Client: The target is an archaeal AsnC family transcriptional regulator: MDDIDKKIVFLLIKNARLSLQDIADKIGVSKATVGNRLKNLEKNAIIDYKARVDFNLFSMDDVIVGLDIMPEKYIDAIEKISRLEFVIELYLTSGDHVAIARIISDKNEVQDKIAMIGRIDGVRKIYPAFVQKIVK

The starting design is an 82-residue minibinder: RSEEDMSSDELYEEIVKAYAKAIERFGVTDNSENRLRFIKGFVNMLSIEKKRELLRWLRENAKKMGKPGEENYEALKSIVEN

Folding the sequences together gives this model.
Amino acid sequence: MDDIDKKIVFLLIKNARLSLQDIADKIGVSKATVGNRLKNLEKNAIIDYKARVDFNLFSMDDVIVGLDIMPEKYIDAIEKISRLEFVIELYLTSGDHVAIARIISDKNEVQDKIAMIGRIDGVRKIYPAFVQKIVK
Amino acid sequence: RSEEDMSSDELYEEIVKAYAKAIERFGVTDNSENRLRFIKGFVNMLSIEKKRELLRWLRENAKKMGKPGEENYEALKSIVEN
């Protein structure tokens, strides 16, 4: 990964809908170069492209969840959590929590979904943080 | 069974195993920085009493575990206050 690859990535994290030509113009390389670099980036470095949505407009909860998990069950618990359809992001982390998840749920189901995660073997504590507003 | 009920040697072993599995199953890059952060993450979840117990055990046993053990002990000292 070099300086051209970094420039492409930083443009895309601000606006993933840029065309290859838009990117090429902005960084001063050919469209073909951008195309070739982007193919490699999408294979090796870009995890996915996602919309950022204000779920309050859809009467849904957007919840960032800290997780404390027993070390002996950690990987198995992460695999189980990763299979839950309502878990849209999942991270192995170091800090106050050993994993962080983001879940999206209808408001009438959110407590059941949090409880479902809490019942996974090895999950010791759940720390939900309800997103009130996405500021940036 | 909670990590508060585990002996220090058993707890340390399970954390190190979890790190090895994170490399194998999820492709975590194996380097000293990632290892130390991973271990600190699990230690941070412990009660202050359990942290002190684990650090005491590590001080007595890190040399037997070689350089990685000594590195882990040095990195973890700052988590636990006197």
């Amino acid at each position: 990964m070099d300086d051209i690859d970094k420039k492409i990535v930083f443009l895309l994290i601000k606006n993933a809908r840029l065309s290859l030509q838009d990117i090429a113009d902005k960084i001063g390389v050919s469209k073909a170069t951008v195309g070739n670099r982007l193919k490699n980036l999408e294979k090796n470095a870009i995890i996915d492209y996602k919309a950022r949505v204000d779920f309050n407009l859809f009467s849904m909860d957007d919840v960032i969840v800290g997780l404390d998990i027993m070390p002996e069950k950690y990987i198995d618990a992460i695999e189980k959590i990763s299979r839950l359809e309502f878990v849209i992001e999942l991270y192995l982390t170091s800090g106050d929590h050993v994993a962080i998840a983001r879940i999206i749920s209808d408001k009438n189901e959110v407590q059941d979904k949090i409880a479902m995660i809490g019942r996974i073997d090895g999950v010791r504590k759940i720390y939900p943080a309800f997103v009130q507003k996405i500021v940036k | 069974r909670s990590e508060e009920d585990m002996s220090s040697d058993e707890l340390y072993e399970e954390i190190v195993k979890a790190y090895a599995k994170a490399i194998e199953r999820f492709g975590v890059t194996d380097n000293s920085e990632n290892r130390l952060r991973f271990i600190k993450g699990f230690v941070n979840m412990l009660s202050i009493e359990k942290k002190r117990e684990l650090l005491r055990w590590l001080r007595e046993n890190a040399k037997k575990m070689g350089k990685p053990g000594e590195e882990n002990y040095e990195a973890l000292k700052s988590i636990v206050e006197n």

Where do they meet?

Consultant: The target offers a hydrophobic patch of Pro71, Tyr74, Ile75, Ile78, Leu92 and Val98, beside a loop running from Ser94 to His97. Around it lie the acidic Asp68, Glu72, Asp76 and Glu79, and the basic Arg124. The binder approaches mainly with its first two helices. Every structure and binding effect here is computed, and none is measured.

Client: Each trial alters the binder and is compared with the incumbent, the best design so far. The first combines p.Asp9Glu, p.Gly41Ile and p.Asn44Thr. What happens?

Consultant: Asp9 has no steady target contact. In helix 2, Gly41 grazes target Ser94, Gly95 and Val98, while Asn44 hydrogen-bonds to the Gly95 backbone. The combination is expected to reduce affinity sharply. No reliable pose emerges, so contacts cannot identify the cause.

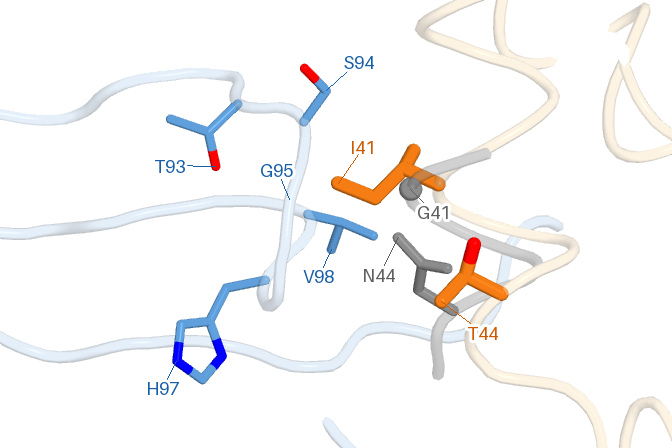
Binder p.Gly41Ile and p.Asn44Thr near target Ser94, Gly95 and Val98, with old side chains gray, new ones orange and target residues blue. These views use one predicted model apiece and draw its polar contacts as dashes; some don't hold up in repeat predictions, and the text doesn't count them.

Client: What about p.Asp9Glu and p.Gly41Ile with p.Ser78Glu?

Consultant: Binder Ser78, in helix 4, has no lasting target contact, and Asn44 is left alone. The predicted effect is neutral, so the incumbent stays. Ile41 packs against target Tyr74, Thr93 and Val98, while neither new glutamate engages. Binder Glu14 and Ile15 lose target Pro71, which may offset the added packing.

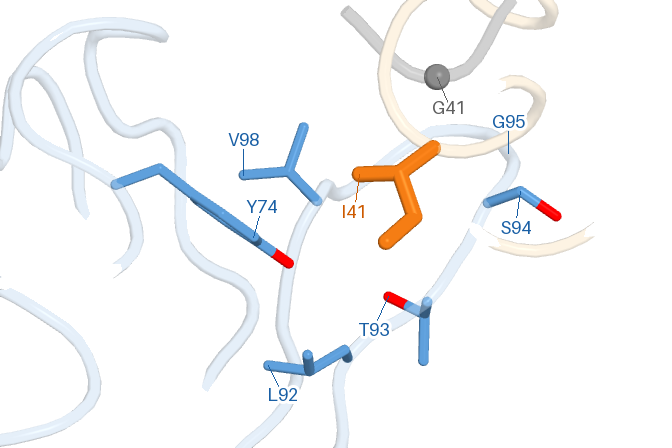
Binder p.Gly41Ile beside target Tyr74, Thr93 and Val98.

Client: And p.Asp9Glu with p.Gly41Ile, nothing else?

Consultant: Again, these replace a non-contacting aspartate and a glycine skimming the target's loop. The pair is predicted to be highly damaging, with no dependable pose. Only Glu78 separates this from the previous trial, and contacts do not explain the difference.

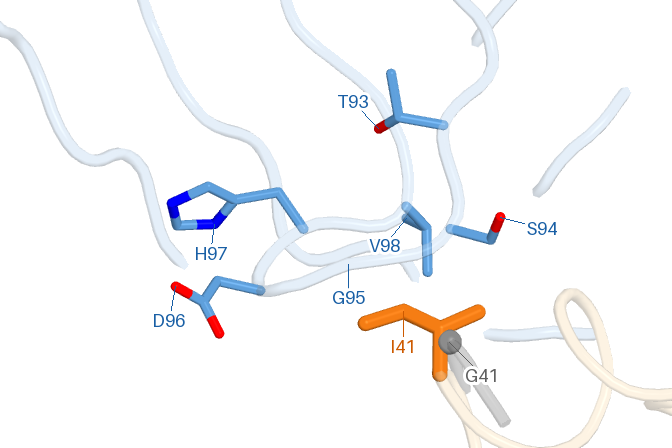
Binder p.Gly41Ile near target Ser94, Gly95 and Val98.

Client: How do p.Glu3Ala and p.Arg25Lys fare?

Consultant: Glu3, in the opening loop, forms a salt bridge with target Arg124. Arg25, in helix 1, rests on target Ile75 and pairs with Glu79. This variant is expected to be a weaker binder. Lys25 keeps both partners, but Ala3 only brushes target Met70, and binder Glu14 leaves Pro71. Losing the Arg124 bridge is a plausible cause, though it is not isolated.

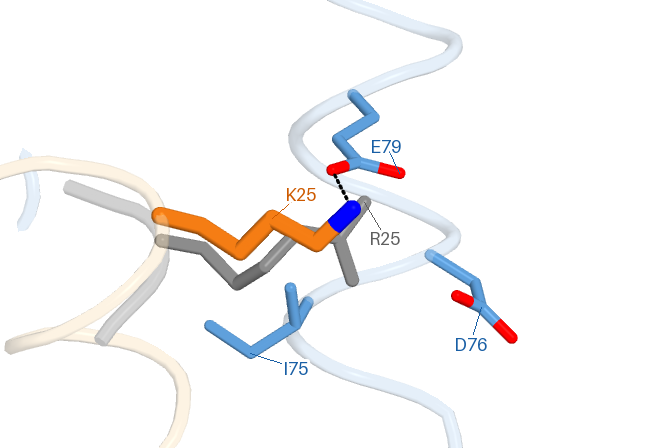
Binder p.Arg25Lys with target Ile75, Asp76 and Glu79.

Client: Take p.Glu14Phe, p.Gly41Thr and p.Met45Tyr.

Consultant: Glu14 lies against target Pro71 and the like-charged Glu72, Gly41 skims the loop, and Met45 packs on target Asp68 and Val98. The predicted effect is strongly negative. Yet Phe14 keeps both contacts without the repulsion, Thr41 touches Ser94, His97 and Val98, and Thr41 and Tyr45 hydrogen-bond to the backbones of Gly95 and Asp96, respectively. Tyr45 does lose Val98, and binder Glu3 nears Asp68. Perhaps the new polar bonds do not repay the cost of shedding water.

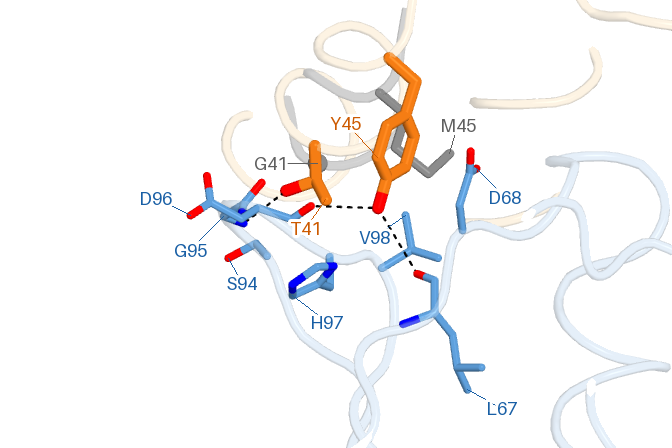
Binder p.Met45Tyr and p.Gly41Thr among target Asp68, Gly95, Asp96 and Val98.

Client: What of p.Ala22Val, p.Arg37Gln and p.Asn44His?

Consultant: Ala22 lightly touches target Ile75 and Leu92, Arg37 grazes Ser94, and Asn44 bonds to the Gly95 backbone. A much weaker binder is expected. Val22 reaches Tyr74 and Leu92 and Gln37 hydrogen-bonds to Ser94, but His44 loses the backbone bond. Binder Ala18 also leaves Tyr74, and Phe26 leaves Glu79, so the bulkier valine may be displacing helix 1.

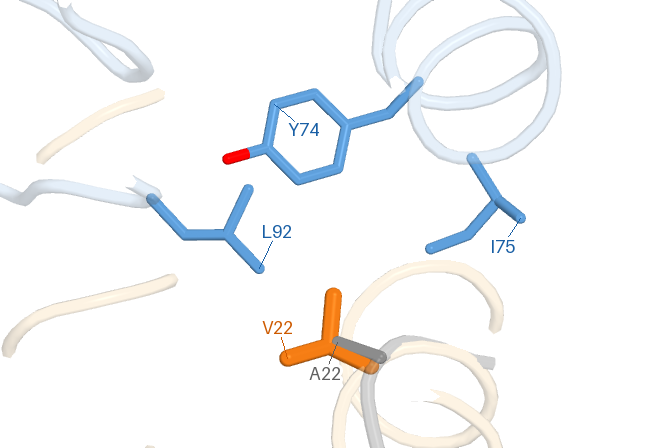
Binder p.Ala22Val facing target Tyr74, Ile75 and Leu92.

Client: Suppose p.Gly41Ile and p.Asn44Thr come with p.Asn72Asp.

Consultant: Gly41 and Asn44 sit at the target's loop as before, and binder Asn72, in helix 4, makes no steady contact. This set is expected to enhance affinity and becomes the incumbent. The pose shifts: Ile41 packs on target Tyr74 and Val98, Thr44 only skims Ser94 and Gly95, and Asp72 stays unengaged. Binder Lys21 gains a salt bridge to Asp76 and the Arg1 backbone bonds to Arg124, while Glu14 and Ile15 leave Pro71.

Isoleucine plausibly fills hydrophobic space that glycine leaves empty. Still, the first trial shares two of these substitutions, with Glu9 and without Asp72, so the surrounding sequence matters in ways the contacts do not show.

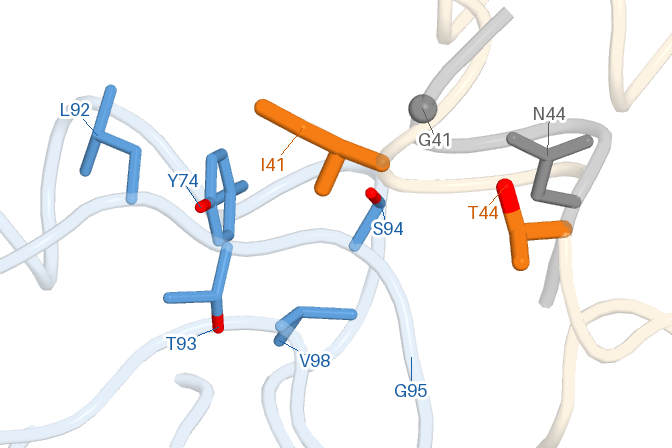
Binder p.Gly41Ile and p.Asn44Thr with target Tyr74, Ser94, Gly95 and Val98.

Client: From that incumbent, what do p.Arg25Ile, p.Phe26Val and p.Phe42Ala do?

Consultant: Arg25 now bridges to target Asp76 and Glu79. Phe26 covers Ile75, Ile78 and Glu79, and Phe42 covers Pro71 and Tyr74. The trio is predicted to be severely damaging, and no credible pose remains. Removing a positive charge and two aromatic rings probably strips away too much of the interface.

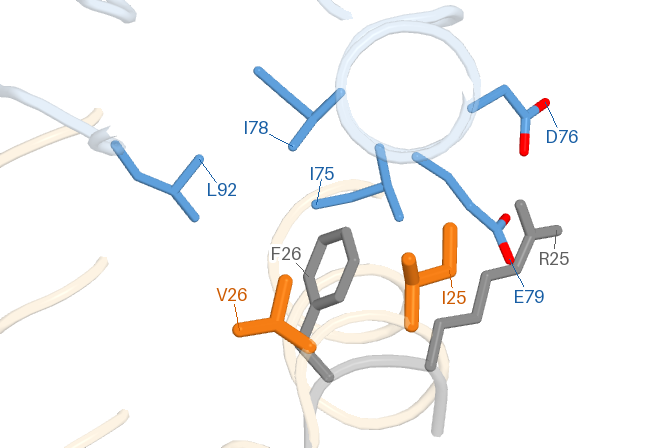
Binder p.Phe26Val and p.Arg25Ile near target Ile75, Asp76, Ile78 and Glu79.

Client: How about p.Ser2Asp, p.Arg25Lys and p.Ile41Phe?

Consultant: Ser2 brushes target Arg124, Arg25 holds the two acids, and Ile41 sits on Tyr74 and Val98. Affinity is expected to fall steeply, and the placement is uncertain. A rigid ring may not fit where isoleucine does, or lysine may bridge the acids less well.

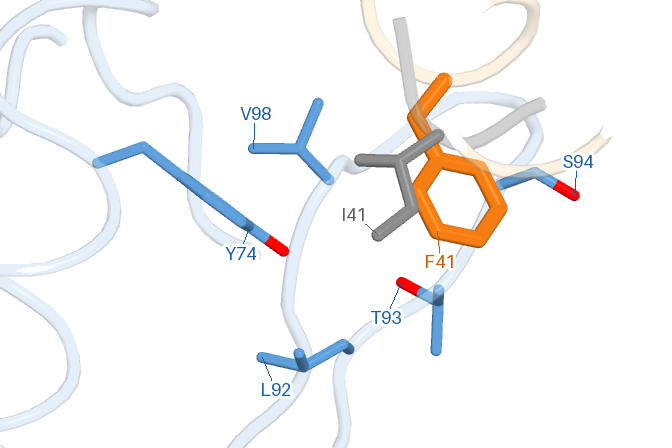
Binder p.Ile41Phe beside target Tyr74, Leu92 and Val98.

Client: Consider p.Glu3Lys, p.Ala22Leu and p.Arg25Leu.

Consultant: Glu3 touches target Pro71 and pairs with Arg124, Ala22 just reaches Ile75, and Arg25 pairs with Asp76 and Glu79. The predicted effect is heavily negative, without a trustworthy pose. Neither replacement at 3 or 25 can form those salt bridges, and Lys3 would likely repel Arg124. Leu22 might also crowd the interface.

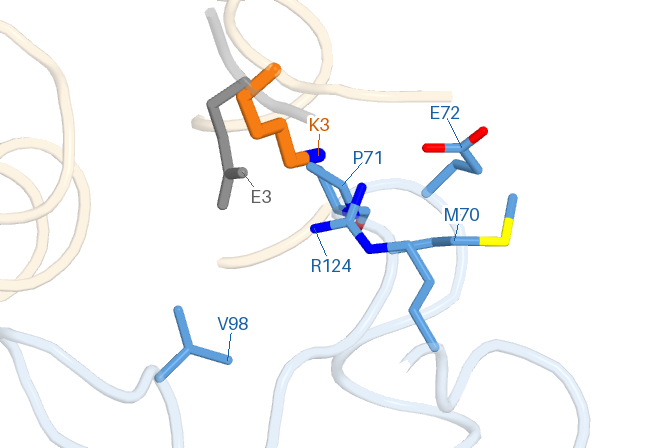
Binder p.Glu3Lys near target Pro71, Glu72 and Arg124.

Client: And p.Ser2Gln, p.Phe26Tyr and p.Ile41Arg?

Consultant: Ser2 is marginal at target Arg124, whereas Phe26 lies on Ile75, Ile78 and Glu79, and Ile41 on Tyr74 and Val98. This is expected to be a far weaker binder, with no convincing pose. Putting a hydroxyl and a charge against largely nonpolar surface is a likely liability.

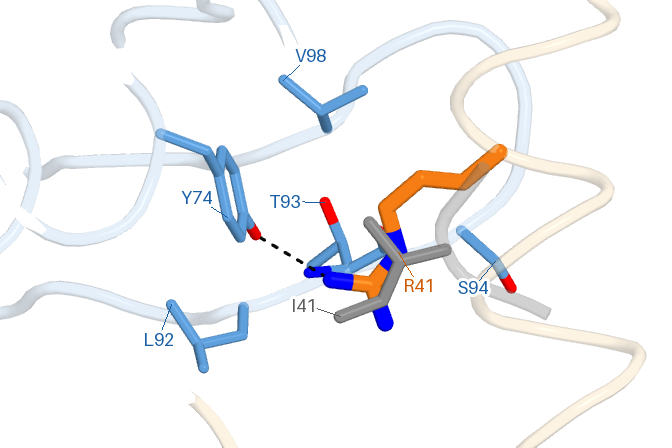
Binder p.Ile41Arg facing target Tyr74, Leu92 and Val98.

Client: What follows from p.Arg25Asn, p.Ile41Leu and p.Phe42Ile?

Consultant: Arg25 serves the target's acidic pair, while Ile41 and Phe42 share Tyr74 and reach Val98 and Pro71, respectively. These substitutions are expected to reduce affinity greatly, and no pose is well supported. Asparagine is short and uncharged, and the other two, though still hydrophobic, may have the wrong shapes for the patch.

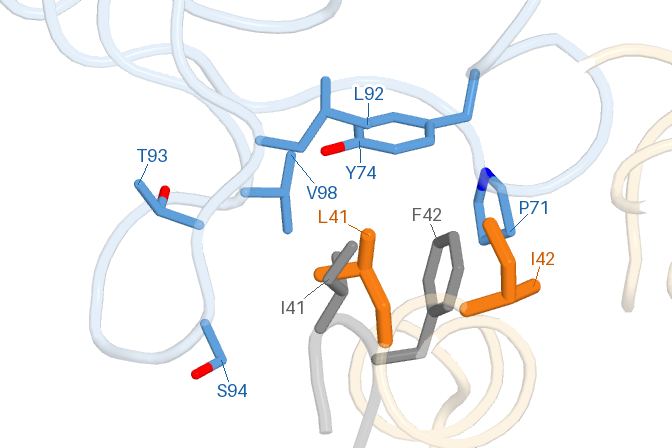
Binder p.Ile41Leu and p.Phe42Ile with target Pro71, Tyr74 and Val98.

Client: Where does p.Arg25Lys with p.Phe26Glu lead?

Consultant: Arg25 faces target Asp76 and Glu79, next to Phe26 on Ile75, Ile78 and Glu79. The pair is predicted to be very damaging and yields no reliable pose. Glu26 would bring a carboxylate against two isoleucines and another acid, a likely mismatch, though lysine may contribute.

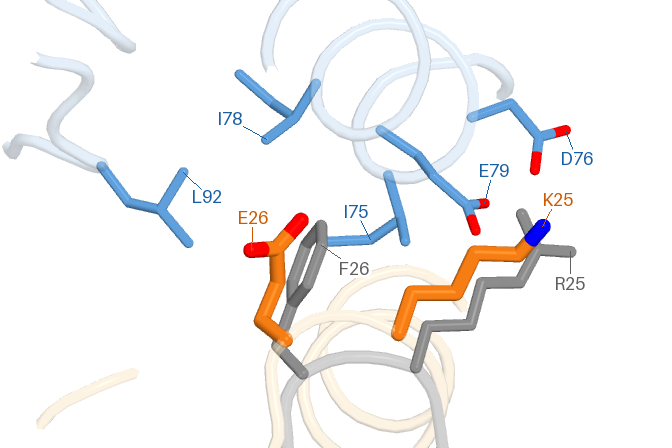
Binder p.Phe26Glu and p.Arg25Lys near target Ile75, Asp76, Ile78 and Glu79.

Client: What about p.Phe26Leu, p.Ile39Leu and p.Gly69Ala?

Consultant: Phe26 has those same three partners, while Ile39 in helix 2 and Gly69 in helix 4 have no steady target contact. The predicted effect is positive, making this the incumbent. Leu26 keeps target Ile75 and Ile78, binder Arg25 now packs on Glu79, and Phe42 gains Val98. Leucine may preserve the nonpolar contact while giving arginine room. Leu39 and Ala69 remain off the interface but could steady the fold, since both favor helices.

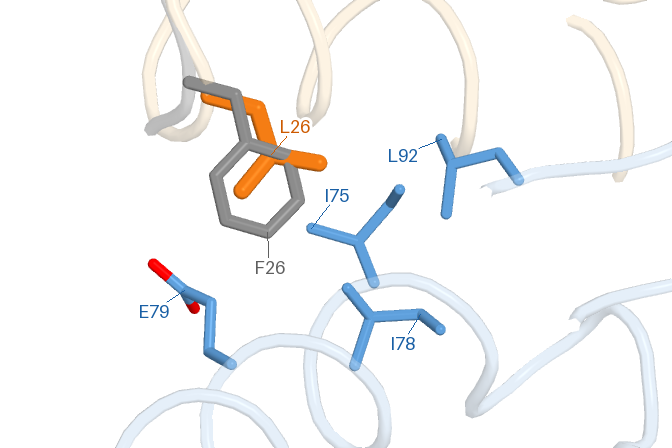
Binder p.Phe26Leu beside target Ile75, Ile78 and Glu79.

Client: Building on that, how do p.Ala18Ile and p.Met45Leu do?

Consultant: Ala18, in helix 1, scarcely reaches target Pro71 and Ile75, and Met45, just past helix 2, rests on Gly95. The variant is expected to be a stronger binder and takes over as incumbent. Ile18 packs on Pro71, Tyr74 and Ile75, and Leu45 on Gly95 and Asp96. Binder Phe38 trades Tyr74 and Ile75 for Leu92, and Thr44 settles on Ser94. Fuller coverage of the patch and loop is the likely reason, with credit undivided between the two.

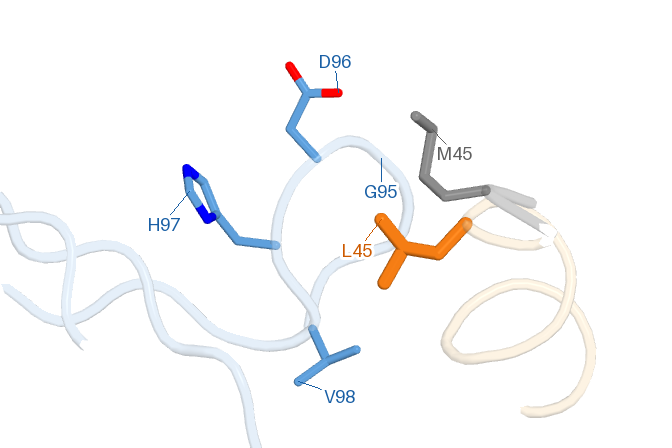
Binder p.Met45Leu against target Gly95, Asp96 and Val98.

Client: And p.Glu3Asp, p.Ile18Leu and p.Lys21Ala?

Consultant: Glu3 touches target Pro71 and bridges to Arg124, close to the like-charged Asp68. Ile18 spans Pro71, Tyr74 and Ile75, and Lys21 lies on Ile75. The predicted effect is strongly negative. Asp3 loses the bridge and Leu18 keeps only Pro71, although Ala21 still touches Ile75. Binder Ile41 also loses Tyr74 and Phe42 loses Val98, despite some new packing nearby. Reach and branching seem to matter even when the chemical class is kept.

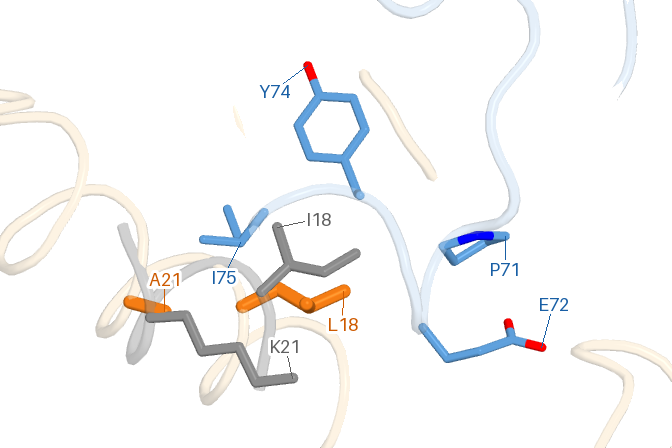
Binder p.Ile18Leu and p.Lys21Ala with target Pro71, Tyr74 and Ile75.

Client: Which design is best overall?

Consultant: The one carrying p.Ala18Ile, p.Phe26Leu, p.Ile39Leu, p.Gly41Ile, p.Asn44Thr, p.Met45Leu, p.Gly69Ala and p.Asn72Asp. It is expected to be a much stronger binder than the start, and its interface is modelled with confidence.

Its sequence is: RSEEDMSSDELYEEIVKIYAKAIERLGVTDNSENRLRFLKIFVTLLSIEKKRELLRWLRENAKKMGKPAEEDYEALKSIVEN

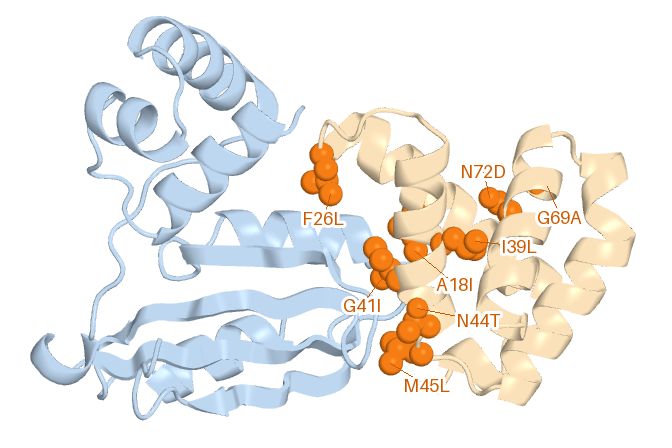
The whole final complex, target pale blue and binder pale orange, with side chains that differ from the start as orange spheres.

Client: So what does this target want?

Consultant: The predictions favor close hydrophobic coverage of target Pro71, Tyr74, Ile75 and Val98, supplied by binder Ile18, Ile41 and Phe42, with Phe38 on Leu92. They favor leucine at binder position 26, near the target's isoleucines, and Thr44 and Leu45 along its loop. At the edges, they favor long, complementary charges: binder Arg25 for target Asp76 and Glu79, and binder Glu3 for Arg124.

They disfavor variants that replace either of those charged residues, enlarge Ala22, shrink Phe42, put polar or charged groups at 26 or 41, or swap either interface isoleucine for leucine. Because these substitutions come in groups, each preference remains an inference.